# Editing a minibinder against NuoE

The target is bacterial NADH-quinone oxidoreductase subunit NuoE.

Target sequence: MDSTQIRQLNEIISRWTGKPGALMPVLQEIQEKFGYIPEDAMKEVSAKLNIPLPEVYGVVTFYHFFSLKPKGKYKIQVCEGTACYVKGAKRVLEKFEEVLGIKVGDVTPDGKFSIESVRCIGACSHAPAVMINDQVYGRMNSEKVSQLIKTLK

Starting binder sequence: MVDRLRAMIEGEANAEKMEAALRVLESGDEALLARAVRREVSRREFMIIMRMYIYQITYYLGNDEDGEMSAAERREFRRIRRNARRMLRRLEQ

The two are predicted to dock like this:
């Protein structure tokens, strides 16, 4: 975490220091502020609230409101609903993994792309569908994956 | 009455496990704990959920500055938290 993020983290924790039951609201503010729960943030929460790190980690990993990994600048959501699955969404997902050098659930080392599998994005009539941030791309195939990534670079 | 806790878990992917744990805590019955651990929720998952409920209940009890929580609701939350602490200690053995 950089110095700005560390300052923001300390401000969040300080608002709740000394208050009963601070873990949940602190984690909720961290998630809202950063979009995920950084490992360094969990360590600082553990130290400042005097809660064993395994307990902090257990809450973050079990309660799906919290995320352990940042999202990429371009969040790629591949639809794996029934219609998209029949029309080859798995091949589209595999092509994204190949082109970007990461697995689903991961973010590229430069922070530009992340890949997710989702059940439905509301565009089943355009299967296989992919959403990148707020924009839907229908009738995806391997060639379109490569072209789309080249455009977003 | 624990409607605040049920509202918190509504829509969670683990909602069924969280609800099963909450029913055990509401009962205070350690026989239900043993059955649930065998059938519905692993020992580790129960411990995580119980700690989560302890933290959340402690937050509600300590941060009700507007006095929105009734005396009956406060007593029920204290009872559930005591049950969670007791059962957590039992599972740690």
């Amino acid at each position: 975490m950089d110095s700005t993020q560390i300052r923001q983290l300390n401000e969040i924790i300080s608002r709740w220091t000394g208050k009963p039951g601070a873990l949940m609201p602190v984690l909720q503010e961290i998630q809202e502020k950063f979009g995920y729960i950084p490992e360094d943030a969990m360590k600082e929460v553990s130290a400042k609230l005097n809660i064993p790190l395994p307990e902090v980690y257990g809450v973050v990993t079990f309660y799906h409101f919290f995320s352990l990994k940042p999202k990429g600048k371009y969040k790629i959501q591949v639809c794996e609903g029934t219609a998209c699955y029949v029309k080859g969404a798995k091949r589209v997902l595999e092509k994204f993994e190949e082109v970007l050098g990461i697995k689903v659930g991961d973010v590229t080392p430069d922070g530009k792309f992340s890949i997710e599998s989702v059940r439905c994005i509301g565009a089943c009539s355009h299967a296989p569908a992919v959403m990148i941030n707020d924009q839907v791309y229908g009738r995806m195939n391997s060639e379109k994956v490569s072209q789309l990534i080249k455009t977003l670079k | 009455m624990v409607d605040r806790l049920r509202a918190m878990i509504e829509g969670e992917a683990n909602a069924e496990k969280m609800e099963a744990a909450l029913r055990v805590l509401e009962s205070g019955d350690e026989a239900l704990l043993a059955r649930a651990v065998r059938r519905e929720v692993s020992r580790r998952e129960f411990m995580i959920i119980m700690r989560m409920y302890i933290y959340q209940i402690t937050y509600y009890l300590g941060n009700d500055e507007d006095g929105e929580m009734s005396a009956a609701e406060r007593r029920e939350f204290r009872r559930i938290r005591r049950n969670a602490r007791r059962m957590l200690r039992r599972l740690e053995q």

All structures and binding outcomes here are computed predictions, and none has been checked by experiment.

## I48T+R51K

Problem: How does the starting design respond to I48T+R51K, both in binder helix 4?

Solution: It is predicted to bind more weakly, so neither edit is kept. Binder I48 lies against target G58 and F62, whereas the smaller, polar threonine reaches only G58. Lysine preserves the salt bridge to target E55, which binder Y55 now also rests against. Lost hydrophobic contact is a plausible cause, though this pair cannot separate the edits.

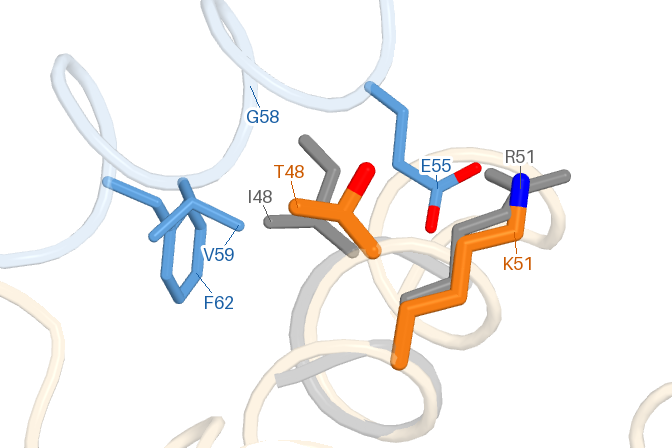
I48T+R51K near target E55, G58, V59 and F62, with old side chains gray, new ones orange and target residues blue. Here and below, any dashes link polar atoms that lie close in one sampled model; the description keeps to bonds found in a majority of the models.

## I48T

Problem: What does I48T do alone?

Solution: The edit is computed to be unfavorable, and the starting design stays. This time threonine touches both target G58 and F62, as isoleucine does, so the contacts alone do not explain the result. A hydroxyl group probably suits this nonpolar patch less well than isoleucine's hydrocarbon.

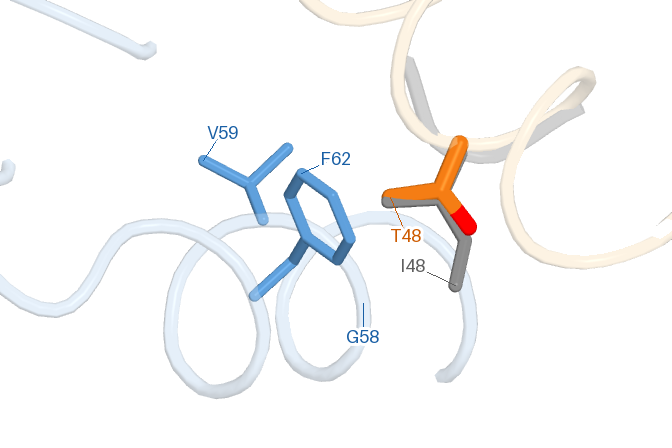
I48T beside target G58, V59 and F62.

## L25F+T58D

Problem: How does the binder fare with L25F+T58D, in helices 2 and 4 respectively?

Solution: It is predicted to bind more tightly and becomes the best design so far. Binder position 25 has no lasting target contact with either side chain. Binder T58 touches target P20 and G21, while aspartate keeps only P20. These contacts offer no clear explanation, and neither edit can be credited alone.

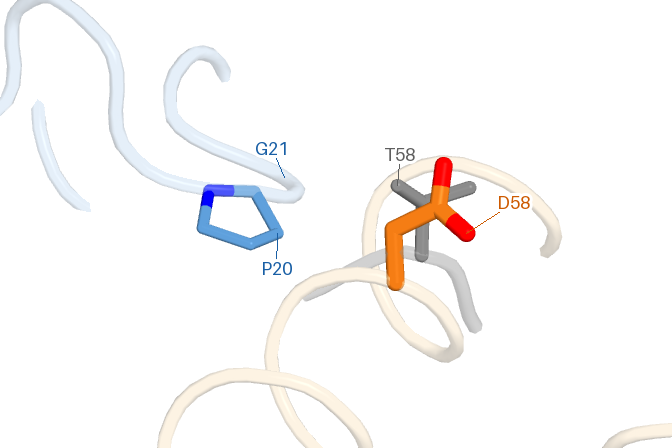
T58D beside target P20 and G21.

## E12T+N14W

Problem: What follows from E12T+N14W, in the loop after binder helix 1?

Solution: The design is predicted to bind far more weakly and is set aside. Binder E12 had rested on target Y63 and H64 and hydrogen-bonded to the backbone of H64 and F65. Binder N14 had touched target F62 and bonded to its backbone. The edited binder cannot be placed reliably, but short threonine and bulky tryptophan may be unable to reproduce that network.

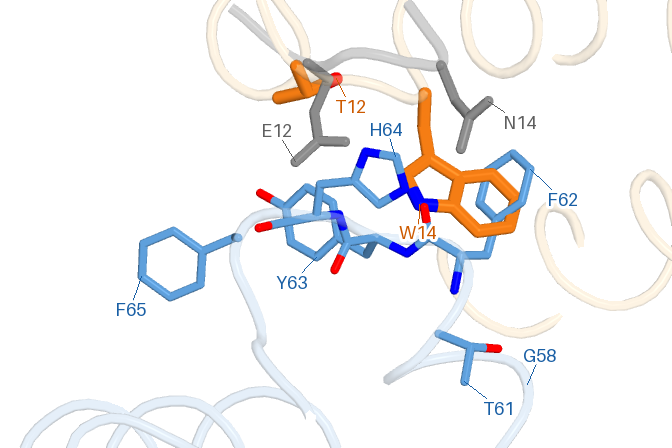
E12T+N14W laid onto the earlier design's pose, near target F62, Y63, H64 and F65.

## I48W

Problem: I48W puts a large aromatic side chain on binder helix 4. What is the effect?

Solution: The edit is computed to be strongly unfavorable and is dropped. Isoleucine fits against target G58 and F62, while tryptophan yields no trustworthy model of the complex. Glycine lets a neighboring helix approach closely, so there may be too little room for an indole ring.

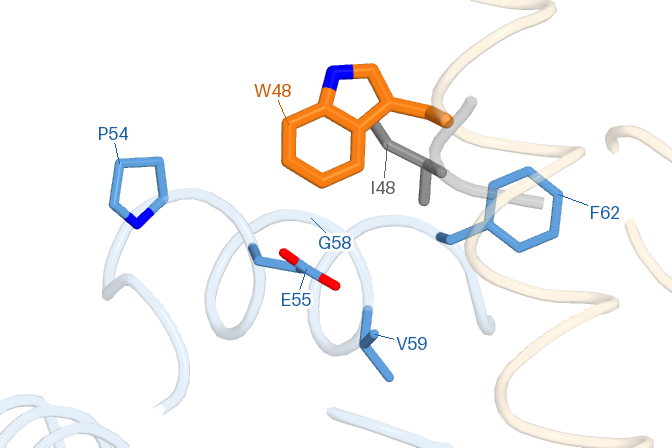
I48W near target E55, G58, V59 and F62.

## A13L+M52H+Y55H+Q56I

Problem: What happens when the loop edit A13L joins M52H+Y55H+Q56I in helix 4?

Solution: Much weaker binding is predicted, and no edit is retained. Beforehand, binder A13 touches target H64, binder M52 meets target V59 and Y63, and binder Q56 grazes target M24. Binder Y55 lies against target L23 and I51 and hydrogen-bonds to target E55. The new arrangement is uncertain. Polar histidines may serve these hydrophobic surfaces poorly, but any of the edits could contribute.

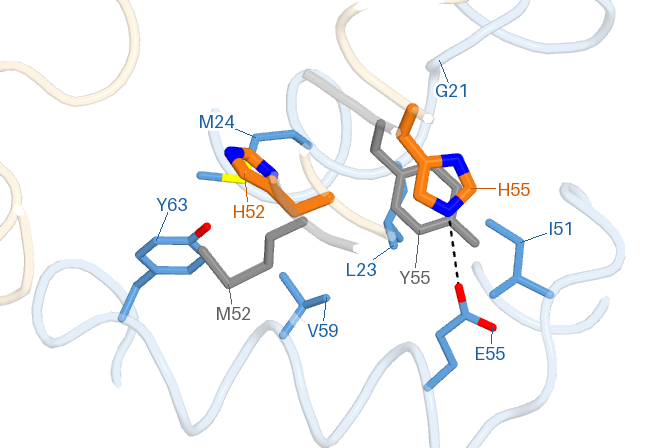
M52H+Y55H near target L23, I51, E55, V59 and Y63.

## E45Q+I49F+R51V+D58N

Problem: How does E45Q+I49F+R51V+D58N, all in helix 4, compare with the best design so far?

Solution: The combination is computed to be highly unfavorable and is discarded. Binder E45 and I49 had contacted target F62, binder R51 had paired with target E55, and binder D58 had touched target P20. No dependable placement emerges afterward. Valine cannot form a salt bridge and phenylalanine might crowd target F62, although neither effect is isolated.

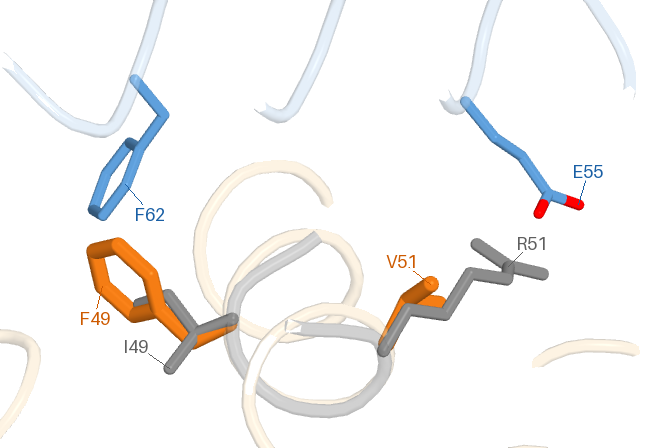
I49F+R51V superimposed on the earlier design's pose, with target E55 and F62.

## M52F

Problem: What does exchanging a flexible side chain for a ring do in M52F, on helix 4?

Solution: The design is predicted to bind more weakly, so methionine stays. Binder M52 contacts target V59 and Y63. Phenylalanine keeps Y63 but trades V59 for target M24. Both side chains are hydrophobic, which suggests that methionine's flexible shape follows this surface better.

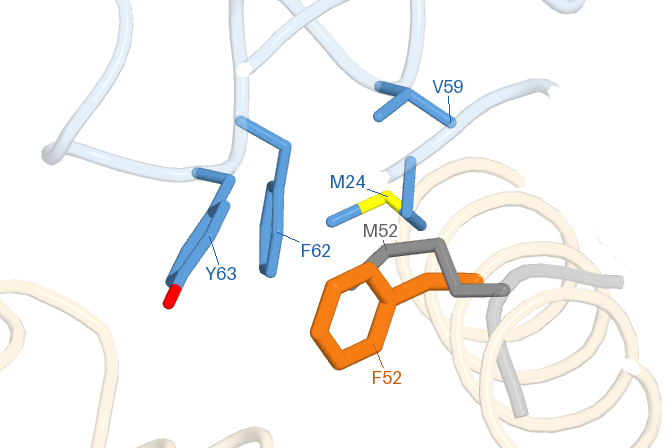
M52F among target M24, V59, F62 and Y63.

## N14W

Problem: How does the loop edit N14W behave without E12T?

Solution: Binding is predicted to be far weaker, and the edit is rejected. Asparagine touches target F62 and hydrogen-bonds to its backbone, whereas the tryptophan design has no well-defined position on the target. A compact polar side chain seems to suit this spot. N14W alone could account for the result of E12T+N14W, leaving the effect of E12T unknown.

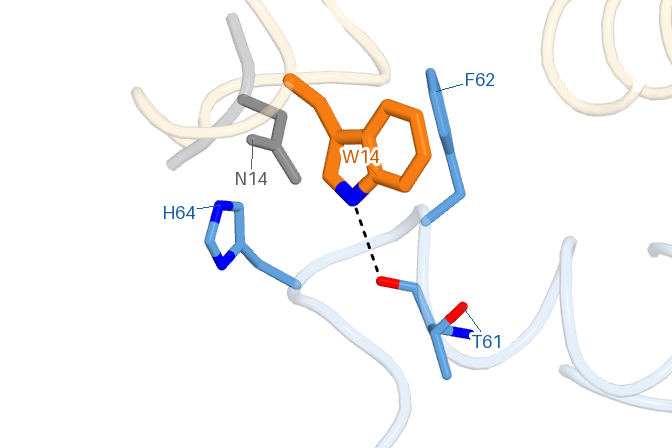
N14W beside target T61, F62 and H64.

## E12D

Problem: E12D shortens an acidic side chain in the binder loop. What results?

Solution: The edit is computed to be favorable and is carried forward. Aspartate still rests on target Y63 and H64 and bonds to the H64 backbone, though the bond to target F65 is absent here. Binder M52 and Q56 now settle against target M24. The shorter side chain may let the binder seat more closely while keeping its charge.

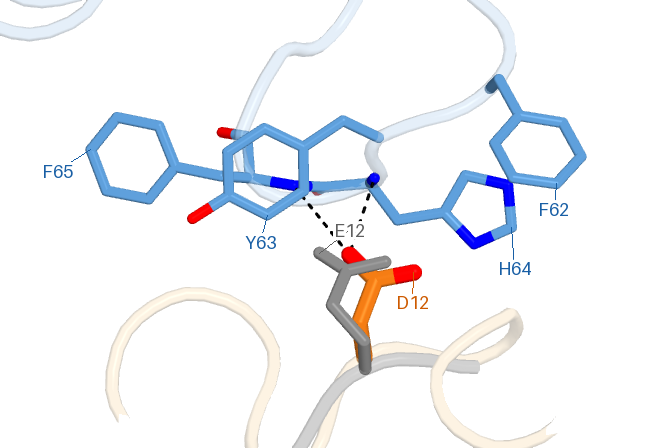
E12D near target F62, Y63, H64 and F65.

## R51K

Problem: What is the effect of R51K by itself in helix 4?

Solution: Predicted binding is essentially unchanged, and the best design so far keeps arginine. Both side chains lie against target E55 and form a salt bridge with it, so either positive group appears sufficient.

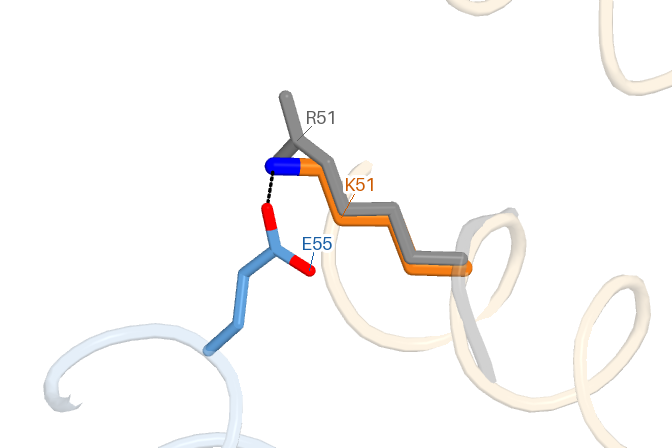
R51K beside target E55.

## R23Q+I48T

Problem: How does the design fare with R23Q+I48T, in helices 2 and 4?

Solution: It is predicted to bind more weakly, and both edits are left behind. Binder position 23 makes no persistent target contact before or after, and binder T48 still meets target G58 and F62. The result agrees with I48T alone, making threonine's smaller size or polarity the likely cause.

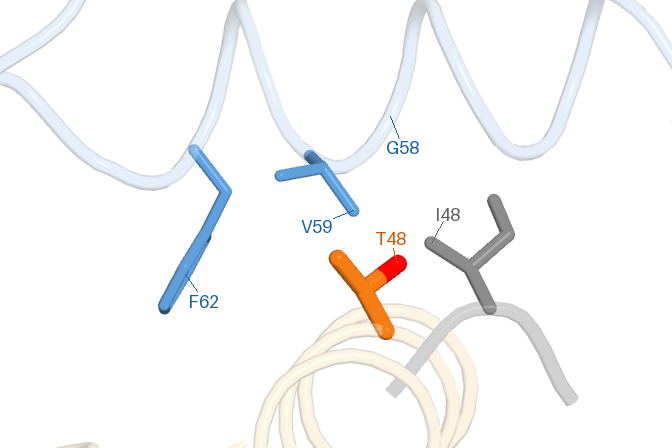
I48T with target G58, V59 and F62.

## A13G+N14A+I48A+Q56V

Problem: A13G+N14A+I48A+Q56V places smaller side chains in the loop and helix 4. What happens?

Solution: The set is computed to be very unfavorable and is not adopted. In order, the original binder residues touch target H64, F62, the G58 and F62 patch, and M24. The edited complex is too uncertain to read. Losing the asparagine's hydrogen bond and much of the isoleucine's surface could both matter, but their shares are unknown.

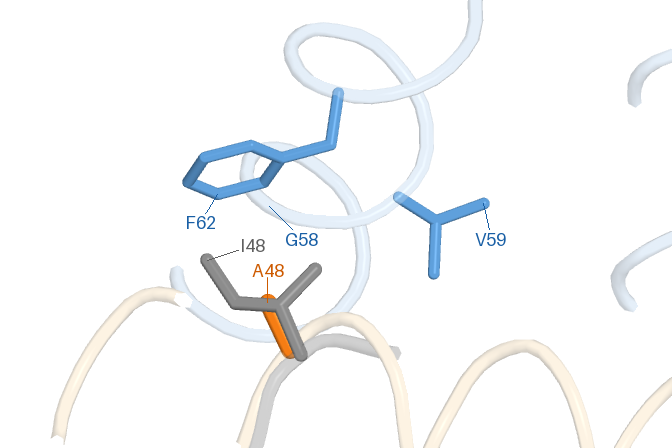
I48A near target G58, V59 and F62.

## A13R+R51Y+Y55S+Y59W

Problem: What comes of A13R in the loop together with R51Y+Y55S+Y59W in helix 4?

Solution: This design is predicted to bind far more weakly and goes no further. The edits alter the binder's contact with target H64 and remove the charge that pairs with target E55. They also replace binder Y55, which covers target L23 and I51, and binder Y59, which nestles against target W16, G21 and P25. With no reliable new structure, lost charge pairing and poorer aromatic fit remain inferences.

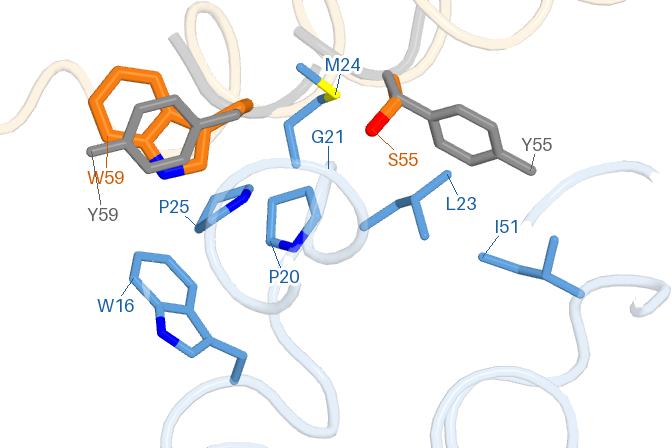
Y55S+Y59W near target W16, G21, L23, P25 and I51.

## M8A+N14G+Q56W+N63D

Problem: How does the binder respond to M8A+N14G+Q56W+N63D, spanning helix 1, the loop and helix 4?

Solution: The computed effect is strongly unfavorable, so none is kept. Binder A8 retains a backbone hydrogen bond to target Y63 but loses methionine's packing there. Binder G14 gives up target F62 and bonds through its backbone to target H64. Binder W56 keeps target M24 and adds Y63, while binder D63 loses the bond to the target P20 backbone, presumably because aspartate lacks asparagine's donor group. Together, the losses seem to outweigh the gains.

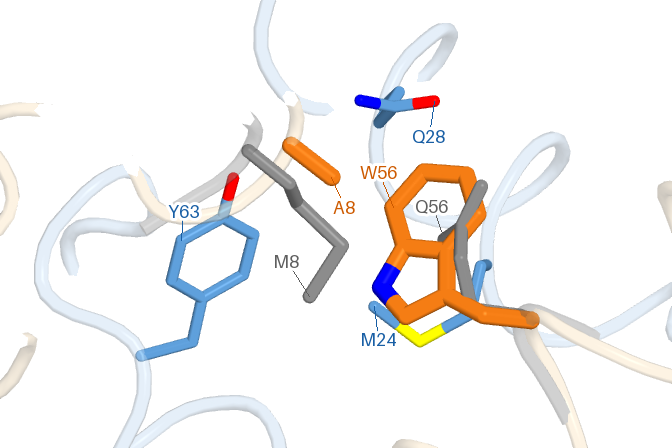
M8A+Q56W near target M24, Q28 and Y63.

## Q56E

Problem: Q56E turns an amide into an acid on helix 4. How does that play out?

Solution: Weaker binding is predicted, and glutamine remains. Both side chains touch target M24, so no lost contact explains the difference. A charge beside nonpolar methionine may be harder to shield from water than a neutral amide.

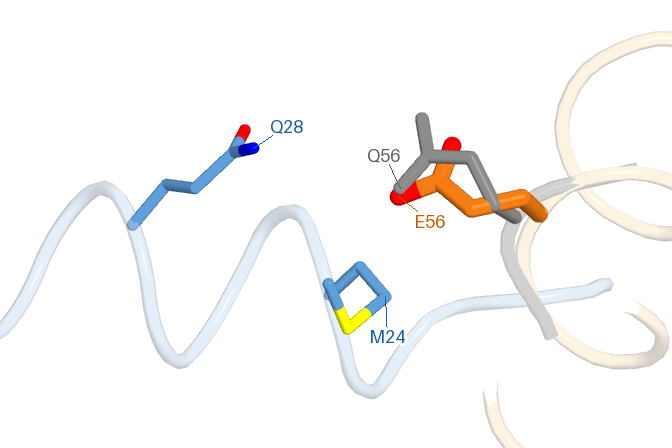
Q56E beside target M24 and Q28.

## A21V

Problem: What does A21V do in binder helix 2?

Solution: The edit is computed to be about neutral and is not carried forward. Neither alanine nor valine holds a contact with the target, and the binder apparently accommodates the extra bulk.

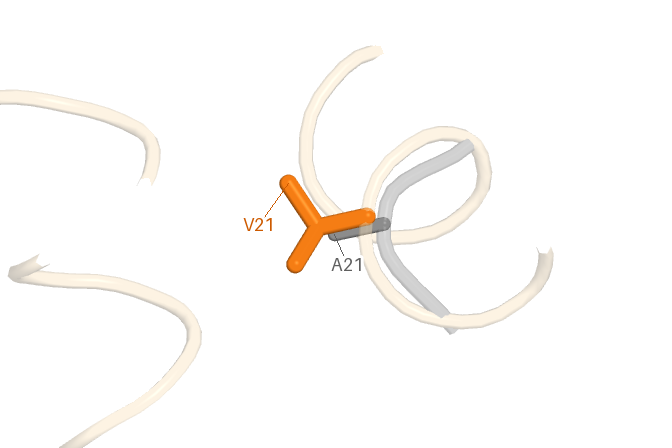
A21V, with no target residue close enough to be drawn.

## E10A+L33A+I49A+R51K

Problem: What is the result of E10A+L33A+I49A+R51K, spread over the loop and helices 3 and 4?

Solution: The design is predicted to bind more tightly, and all its edits are kept. E10A removes a glancing contact with target R119, while binder position 33 has no regular target partner either way. Binder A49 still touches target F62, and binder K51 maintains the salt bridge to target E55.

Nearby, binder M52 gains target F62, binder M18 gains target Y63, and binder N14 shifts its packing from target F62 to H64. The smaller residue at binder position 49 may allow this rearrangement, but no design isolates it.

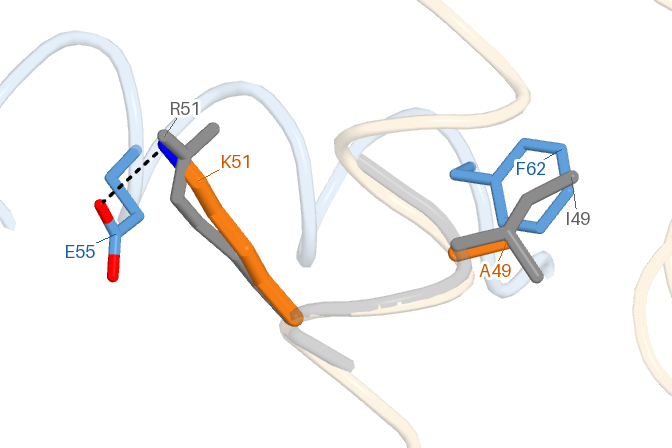
I49A+R51K beside target E55 and F62.

## E10A+E12D+L25F+L33A+I49A+R51K+T58D

These accumulated edits give the best design overall, which has a confidently modelled interface and is predicted to bind far more tightly than the start.

Final binder sequence: MVDRLRAMIAGDANAEKMEAALRVFESGDEALAARAVRREVSRREFMIAMKMYIYQIDYYLGNDEDGEMSAAERREFRRIRRNARRMLRRLEQ

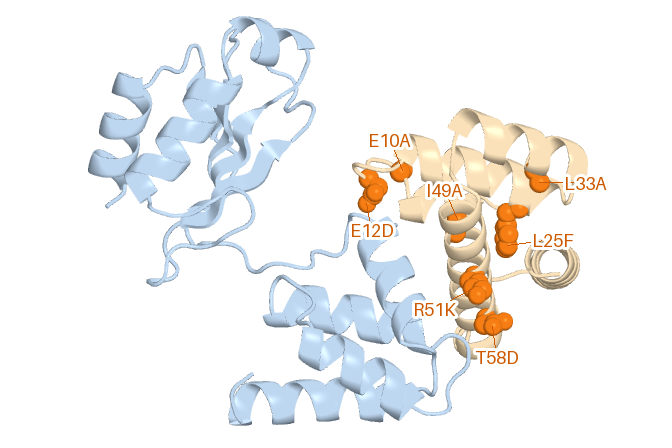
The whole final complex, with the target pale blue, the binder pale orange and side chains that differ from the start as orange spheres.

The predictions favor a binder that surrounds target F62 and Y63 with well-fitted hydrophobic side chains, supplied here by binder M8, M18, I48 and M52. Isoleucine is preferred to threonine or tryptophan at binder position 48, and methionine to phenylalanine at 52, while alanine is enough at 49. In the binder loop, short polar residues are favored. In the final model, D12 bonds to the backbone of both target H64 and F65, and N14 to that of target F62.

Along binder helix 4, the favored designs have arginine or lysine at 51 for target E55, and neutral Q56 against target M24. They also retain Y55 against target L23 and I51, Y59 against target W16 and P25, and N63 bonded to target P20, although these binder residues are edited only in combinations. The predictions argue most directly against tryptophan at binder positions 14 and 48, threonine at 48, phenylalanine at 52 and glutamate at 56.